# Designing a minibinder for a DUF4810 protein

The target is a DUF4810 domain-containing protein from Aliiglaciecola litoralis.

Target sequence: MYYWGNYSSTLYHYKKNLTDEKLAEHKKSLLEIITKSNELELNTPPGVYAELGYIYYNAGDFIKAEEYISLEAKTYPESQYFMNQILLKINENK

Starting binder sequence: QISPSVQSKAFLLEMFIDFAGEKFGEKYEKLVEELREAVEDAVEKNDLEGLREVLNRLLSAVYENQ

In silico complex, binder last:
Amino acid sequence: MYYWGNYSSTLYHYKKNLTDEKLAEHKKSLLEIITKSNELELNTPPGVYAELGYIYYNAGDFIKAEEYISLEAKTYPESQYFMNQILLKINENK
Amino acid sequence: QISPSVQSKAFLLEMFIDFAGEKFGEKYEKLVEELREAVEDAVEKNDLEGLREVLNRLLSAVYENQ
Repeated sequence: MYYWGNYSSTLYHYKKNLTDEKLAEHKKSLLEIITKSNELELNTPPGVYAELGYIYYNAGDFIKAEEYISLEAKTYPESQYFMNQILLKINENK
Repeated sequence: QISPSVQSKAFLLEMFIDFAGEKFGEKYEKLVEELREAVEDAVEKNDLEGLREVLNRLLSAVYENQ
């Protein structure tokens, strides 16, 4: 069972209009999902950590990018291969 | 309505397909396009199992290429 909050709404609006404002709204939604999931003692849903990692990577915050990509790999083994490949890319850019 | 589980997995698979396309180059271009179309079809049908199949096909191709 997962807590998704406003995920669908903020994703839709960001994909429709790829602005910094809509990206910030989606990022806020992802962070709220993590906070609320922890409060509910639920795993963060699949993909949420990866999306945050991608956002931080594109913003040049490679420390946070590595942190979130690692969390996705740890939490969801089916993503581990691709998360590890992304981690190699992040480490090459440090 | 399309569930957030389907939306999130589709976004993640699009990222993985793009990565695989860059790594594998031209000889897997047909597979990459087929997988993109399969993701779009699964999203339209709210089909989480279709997305799992896309991931399995992608991982099989990756392991065969190594």

All structures and binding outcomes here are computed predictions, untested by experiment.

## Along the binder's first helix

What does F11E do, given that the binder's F11 rests against target E51? Predicted binding is far weaker, with no reliable bound arrangement. The replacement probably costs ring packing while bringing two negative charges together. The starting design remains the parent, the best design so far and the basis for the next trial.

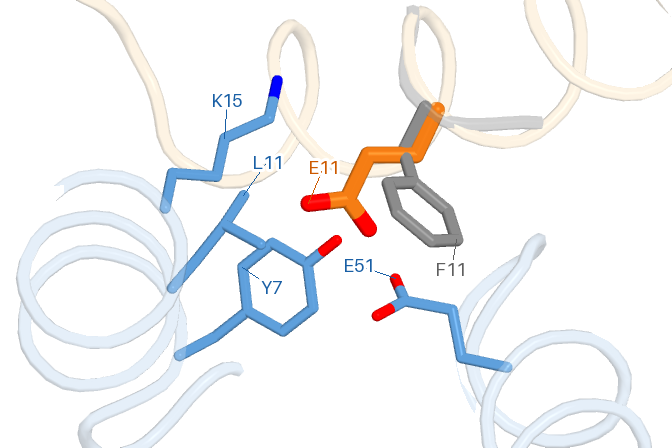
F11E overlaid on the parent's pose near target Y7, L11, K15 and E51, with the old side chain gray, the new one orange and target residues blue. The close-ups each come from a single predicted structure, whose polar contacts are dashed; the text follows the consensus of the predictions, so the two can differ.

How does Q7L fare, when binder Q7 hydrogen-bonds to target S8 and touches target L11? Predicted binding is essentially unchanged, so the parent stays. Leucine still touches target S8, suggesting that the hydrogen bond is dispensable.

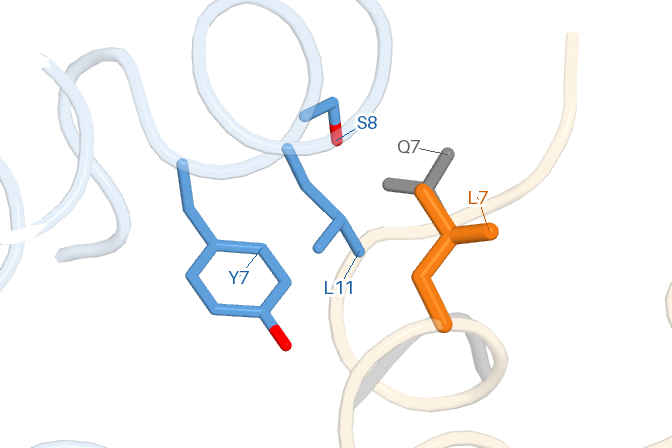
Q7L beside target Y7, S8 and L11.

What follows from S5A+F11Y+F19M+N56D? Binder S5 grazes target W4, F11 meets target E51, F19 lies against target F82 and Q85, and N56 has no lasting contact. This design is predicted to bind better and becomes the parent. Y11 stays against target E51, while M19 keeps the old contacts and adds target I86. Flexible methionine may fit this surface better, though the trial isolates no single replacement.

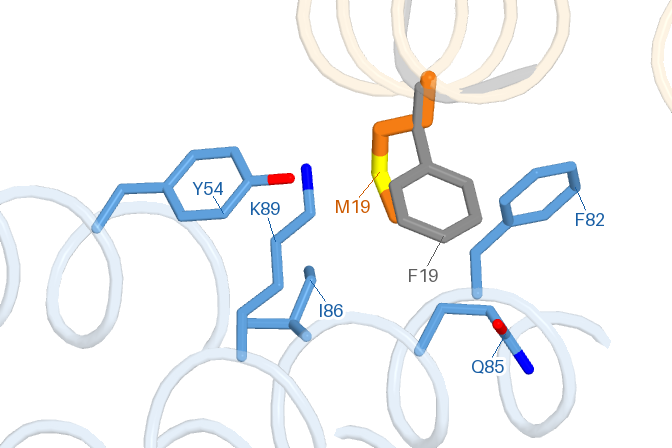
F19M among target Y54, F82, Q85, I86 and K89.

## Around target F82

Where does S8T+F16L+L55N+Y63F lead? Binder S8 touches target W4 and Y7 and hydrogen-bonds to the P46 backbone. Binder F16 meets target F82 and M83, while L55 and Y63 meet target E78 and Y81, respectively. Predicted binding is much weaker. T8 and F63 preserve their contacts, but L16 trades target M83 for I86, N55 only brushes target F82, and binder M19 leaves target F82 and Q85. Disturbed hydrophobic packing is a plausible cause.

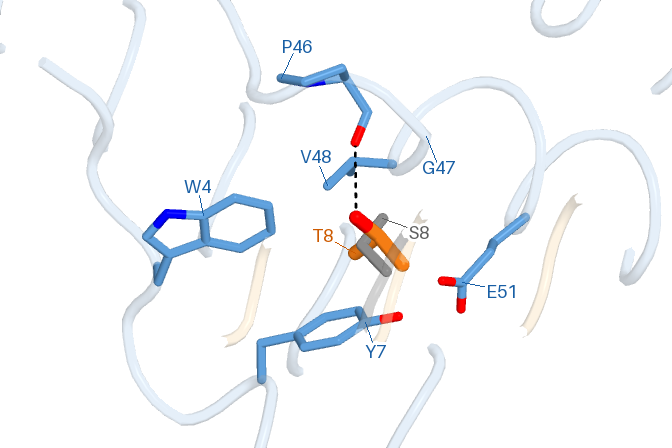
S8T with target W4, Y7, P46, G47, V48 and E51.

What about A5V+L12V+F16L+Y63F, where binder A5 skims target W4, L12 meets target G47 and A50, and F16 and Y63 sit against target residues 81 to 83? The variant is predicted to bind far worse and cannot be placed reliably. Shrinking both L12 and F16 may leave the interface underfilled.

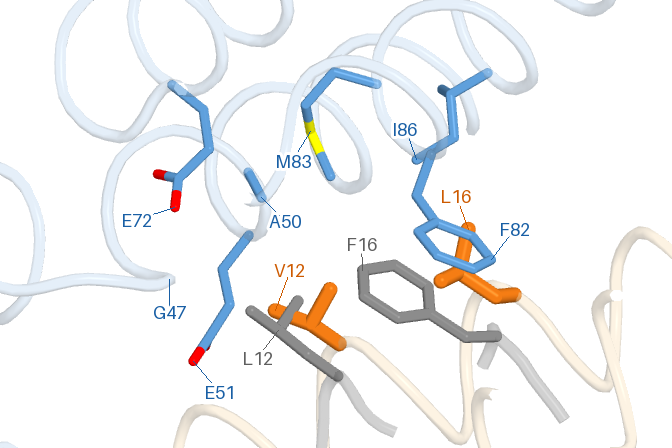
L12V+F16L near target G47, A50, F82, M83 and I86.

And F16L alone, replacing the ring that touches target F82 and M83? Predicted binding is far weaker, and the model finds no convincing complex. Leucine is hydrophobic too, so phenylalanine's size and flat shape seem to matter. This replacement could account for both preceding losses.

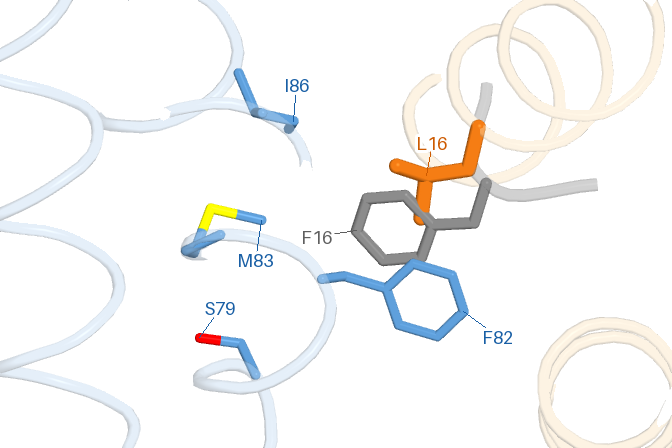
F16L beside target S79, F82, M83 and I86.

## Near target L11 and K15, and beyond

How does the parent respond to Y11F+K23G+L58R+Q66E? Binder Y11 touches target E51, L58 touches target F82, and K23 hydrogen-bonds to target Y81, which binder Q66 grazes. Predicted binding is much weaker, with no dependable placement. The starting design accommodates F11, so likelier causes are arginine's charge at a hydrophobic contact and glycine loosening the helix.

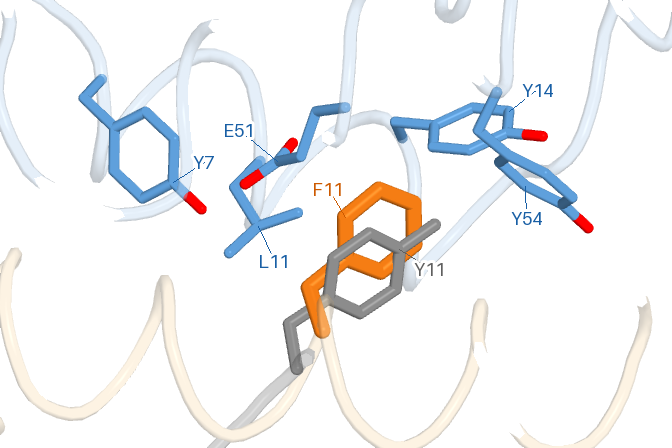
Y11F among target Y7, L11, Y14, E51 and Y54.

What comes of Y11E+E14S+E22K+V62M? Binder Y11 meets target E51, E14 brushes target K15, E22 forms a salt bridge with target K89, and V62 touches target Y81. The design is predicted to bind worse. In a shifted pose, E11 pairs with target K15 but lies near the negative target E51. S14 and K22 make no lasting contact, and M62 reaches target K89. Repulsion and the lost bridge may outweigh the new pairing.

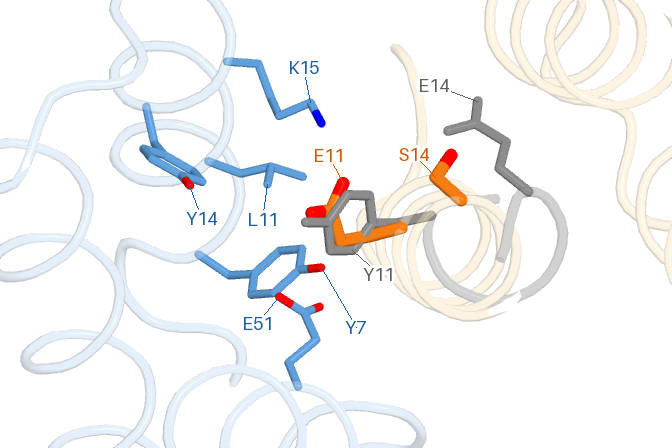
Y11E+E14S near target Y7, L11, Y14, K15 and E51.

What does Q7L do in the current parent, whose Q7 still hydrogen-bonds to target S8? Predicted binding is stronger, and the replacement is carried forward. L7 touches target S8, and binder Y11 gains contact with target L11. Since Q7L was neutral earlier, its value apparently depends on the surrounding sequence, perhaps on Y11, one helical turn away.

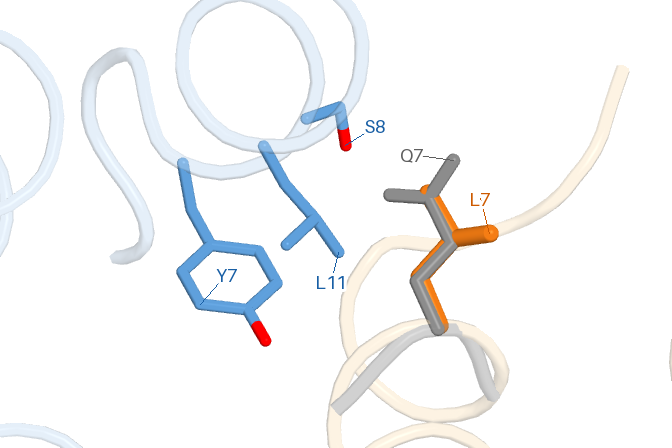
Q7L with target Y7, S8 and L11.

Does L13V matter, when binder L13 has no persistent target contact? The variant is predicted to bind worse and is dropped. V13 has no such contact either, so contacts do not explain the result. Valine's lower preference for helices is one possibility.

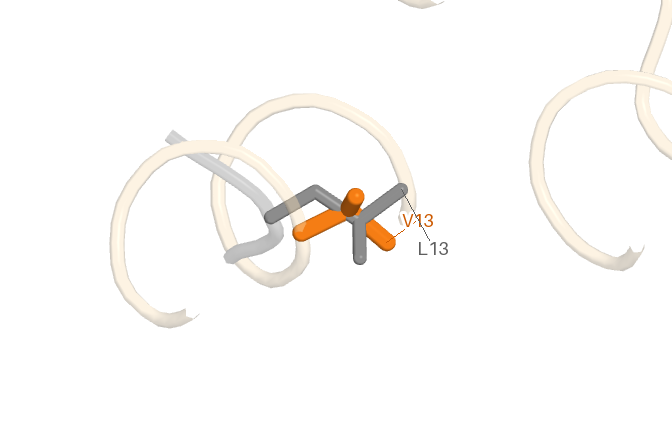
L13V, with no target residue close enough to draw.

## Across the face, from target W4 to K89

What happens with F16H+M19G+E22L+L58Q? Binder F16, M19 and L58 all touch target F82, and E22 pairs with target K89. Predicted binding is far weaker, and no trustworthy complex emerges. Stripping hydrophobic surface while removing a salt bridge is the likely reason.

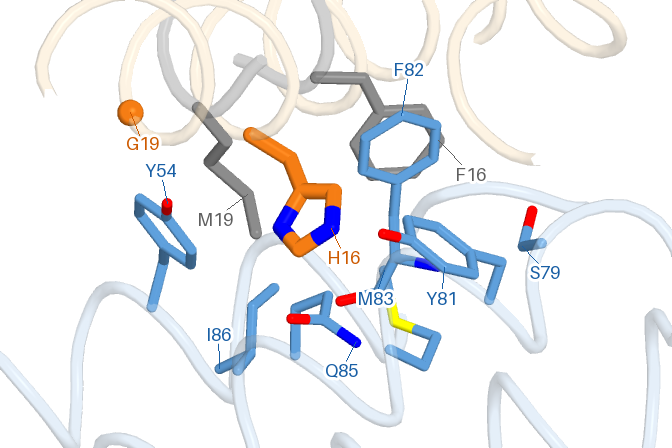
F16H+M19G overlaid on the parent's pose near target Y54, F82, M83, Q85 and I86.

How does A5P+L7A+Y11W+L58R turn out? Binder A5 grazes target W4, L7 meets target S8, Y11 lies against target L11, K15 and E51, and L58 meets target F82. It is predicted to bind much worse, and its position is uncertain. Proline may strain the helix, and tryptophan may crowd its site. L58R has now appeared in two large losses, though never alone.

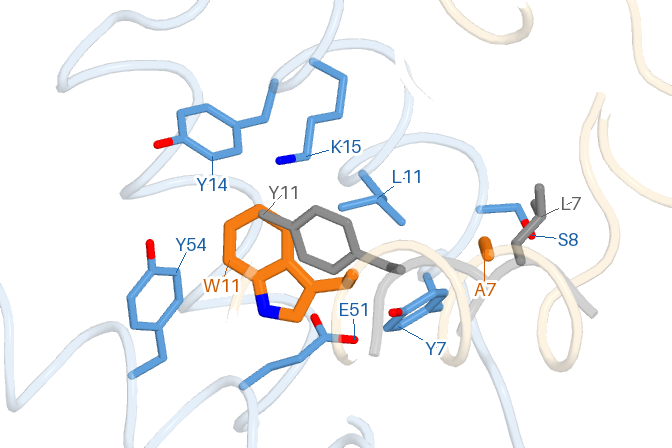
L7A+Y11W near target S8, L11, K15, E51 and Y54.

What is the effect of F16M+M19E+E22Q+L59A, given that binder F16, M19 and L59 gather around target F82 and E22 bridges to target K89? Predicted binding is much weaker, without a credible bound structure. Losing a ring, shortening a leucine and adding a charge probably undermine the hydrophobic patch.

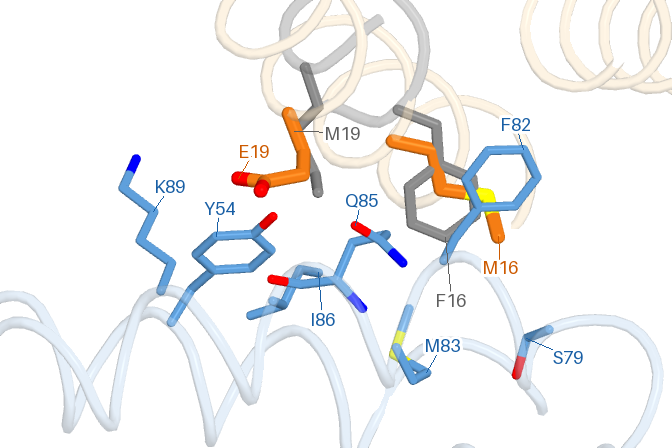
F16M+M19E among target Y54, F82, M83, Q85, I86 and K89.

What if P4W replaces the binder proline that rests against target W4? This variant is predicted to bind far worse, with no reliable placement. Proline's compact ring often stacks well on aromatic side chains, and a bulky tryptophan may not fit here.

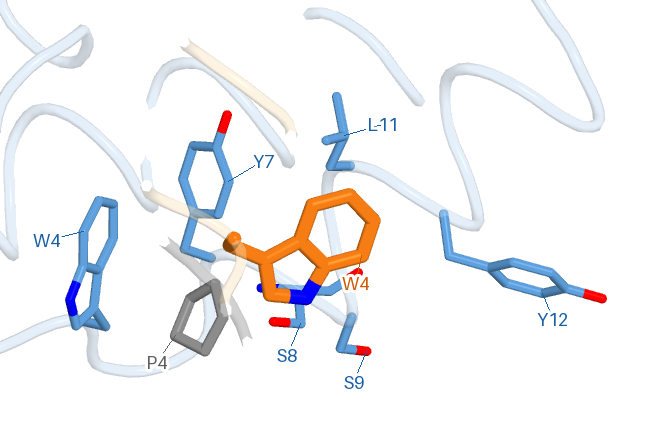
P4W overlaid on the parent's pose near target W4, Y7, S8, S9, L11 and Y12.

Where does A5L+S8F+L58I+V62F take the design? Binder A5 skims target W4, S8 sits against target W4, Y7 and P46, and L58 and V62 meet target F82 and Y81, respectively. Predicted binding is far weaker, and the model cannot settle the complex. Phenylalanine probably overfills serine's niche and cannot supply its hydrogen bond, although the other replacements may contribute.

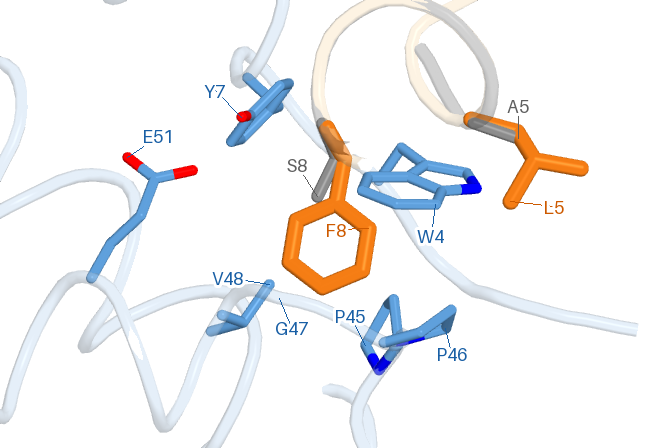
A5L+S8F overlaid on the parent's pose near target W4, Y7, P46, G47 and E51.

What does K9F+L13V+E22K+K23D bring? Binder K9 brushes target E78, L13 has no steady partner, E22 pairs with target K89, and K23 hydrogen-bonds to target Y81 and Q85. Predicted binding is stronger, and all four replacements are kept.

The pose shifts: F9 lies against target F82, V13 grazes it, and K22 has no lasting contact. D23 takes over the bridge to target K89, despite sitting near the negative target E92. Binder S8 now hydrogen-bonds to target Y7 and E51 instead of P46. The added aromatic contact and relocated bridge may explain the gain, but neither is isolated. Notice that L13V, unfavorable alone, can belong to a favorable combination.

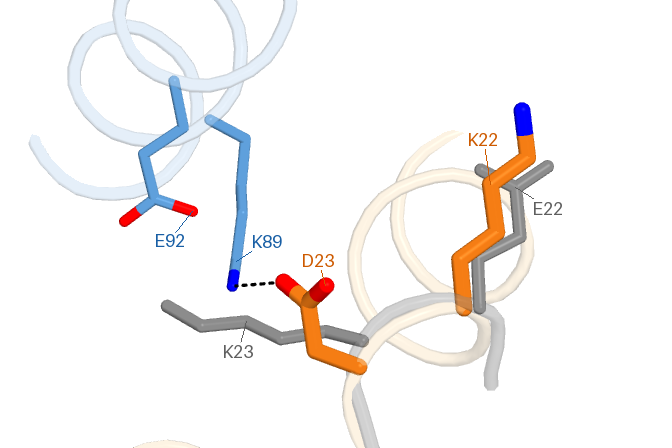
E22K+K23D near target K89 and E92, with the old binder overlaid on the new pose.

## The whole interface

That trial yields the best design overall, predicted to bind far better than the start. It carries S5A+Q7L+K9F+F11Y+L13V+F19M+E22K+K23D+N56D.

Final binder sequence: QISPAVLSFAYLVEMFIDMAGKDFGEKYEKLVEELREAVEDAVEKNDLEGLREVLDRLLSAVYENQ

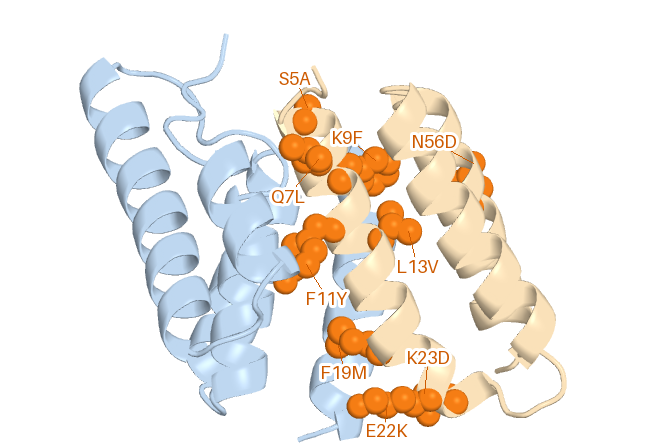
The final complex, with the target pale blue, the binder pale orange and side chains that differ from the start as orange spheres.

The predictions favor a binder whose first helix covers the target's hydrophobic surface around F82 and I86. Phenylalanine at binder position 16 has the clearest support. It is accompanied by F9, L12, M15 and a flexible M19, with L55 and L59 contributing from the third helix.

Toward target W4, the favored binder has a compact P4, a leucine at 7 and a small hydrogen-bonding S8, followed by an aromatic residue at 11 facing target L11, K15 and E51. Acidic residues at binder positions 14 and 23 pair with target K15 and K89.

The predictions disfavor leucine at 16, tryptophan at 4 and glutamate at 11. With less certainty, because these replacements come in groups, they also argue against bulk at 8 and against charged or very small side chains at 19, 58 and 59.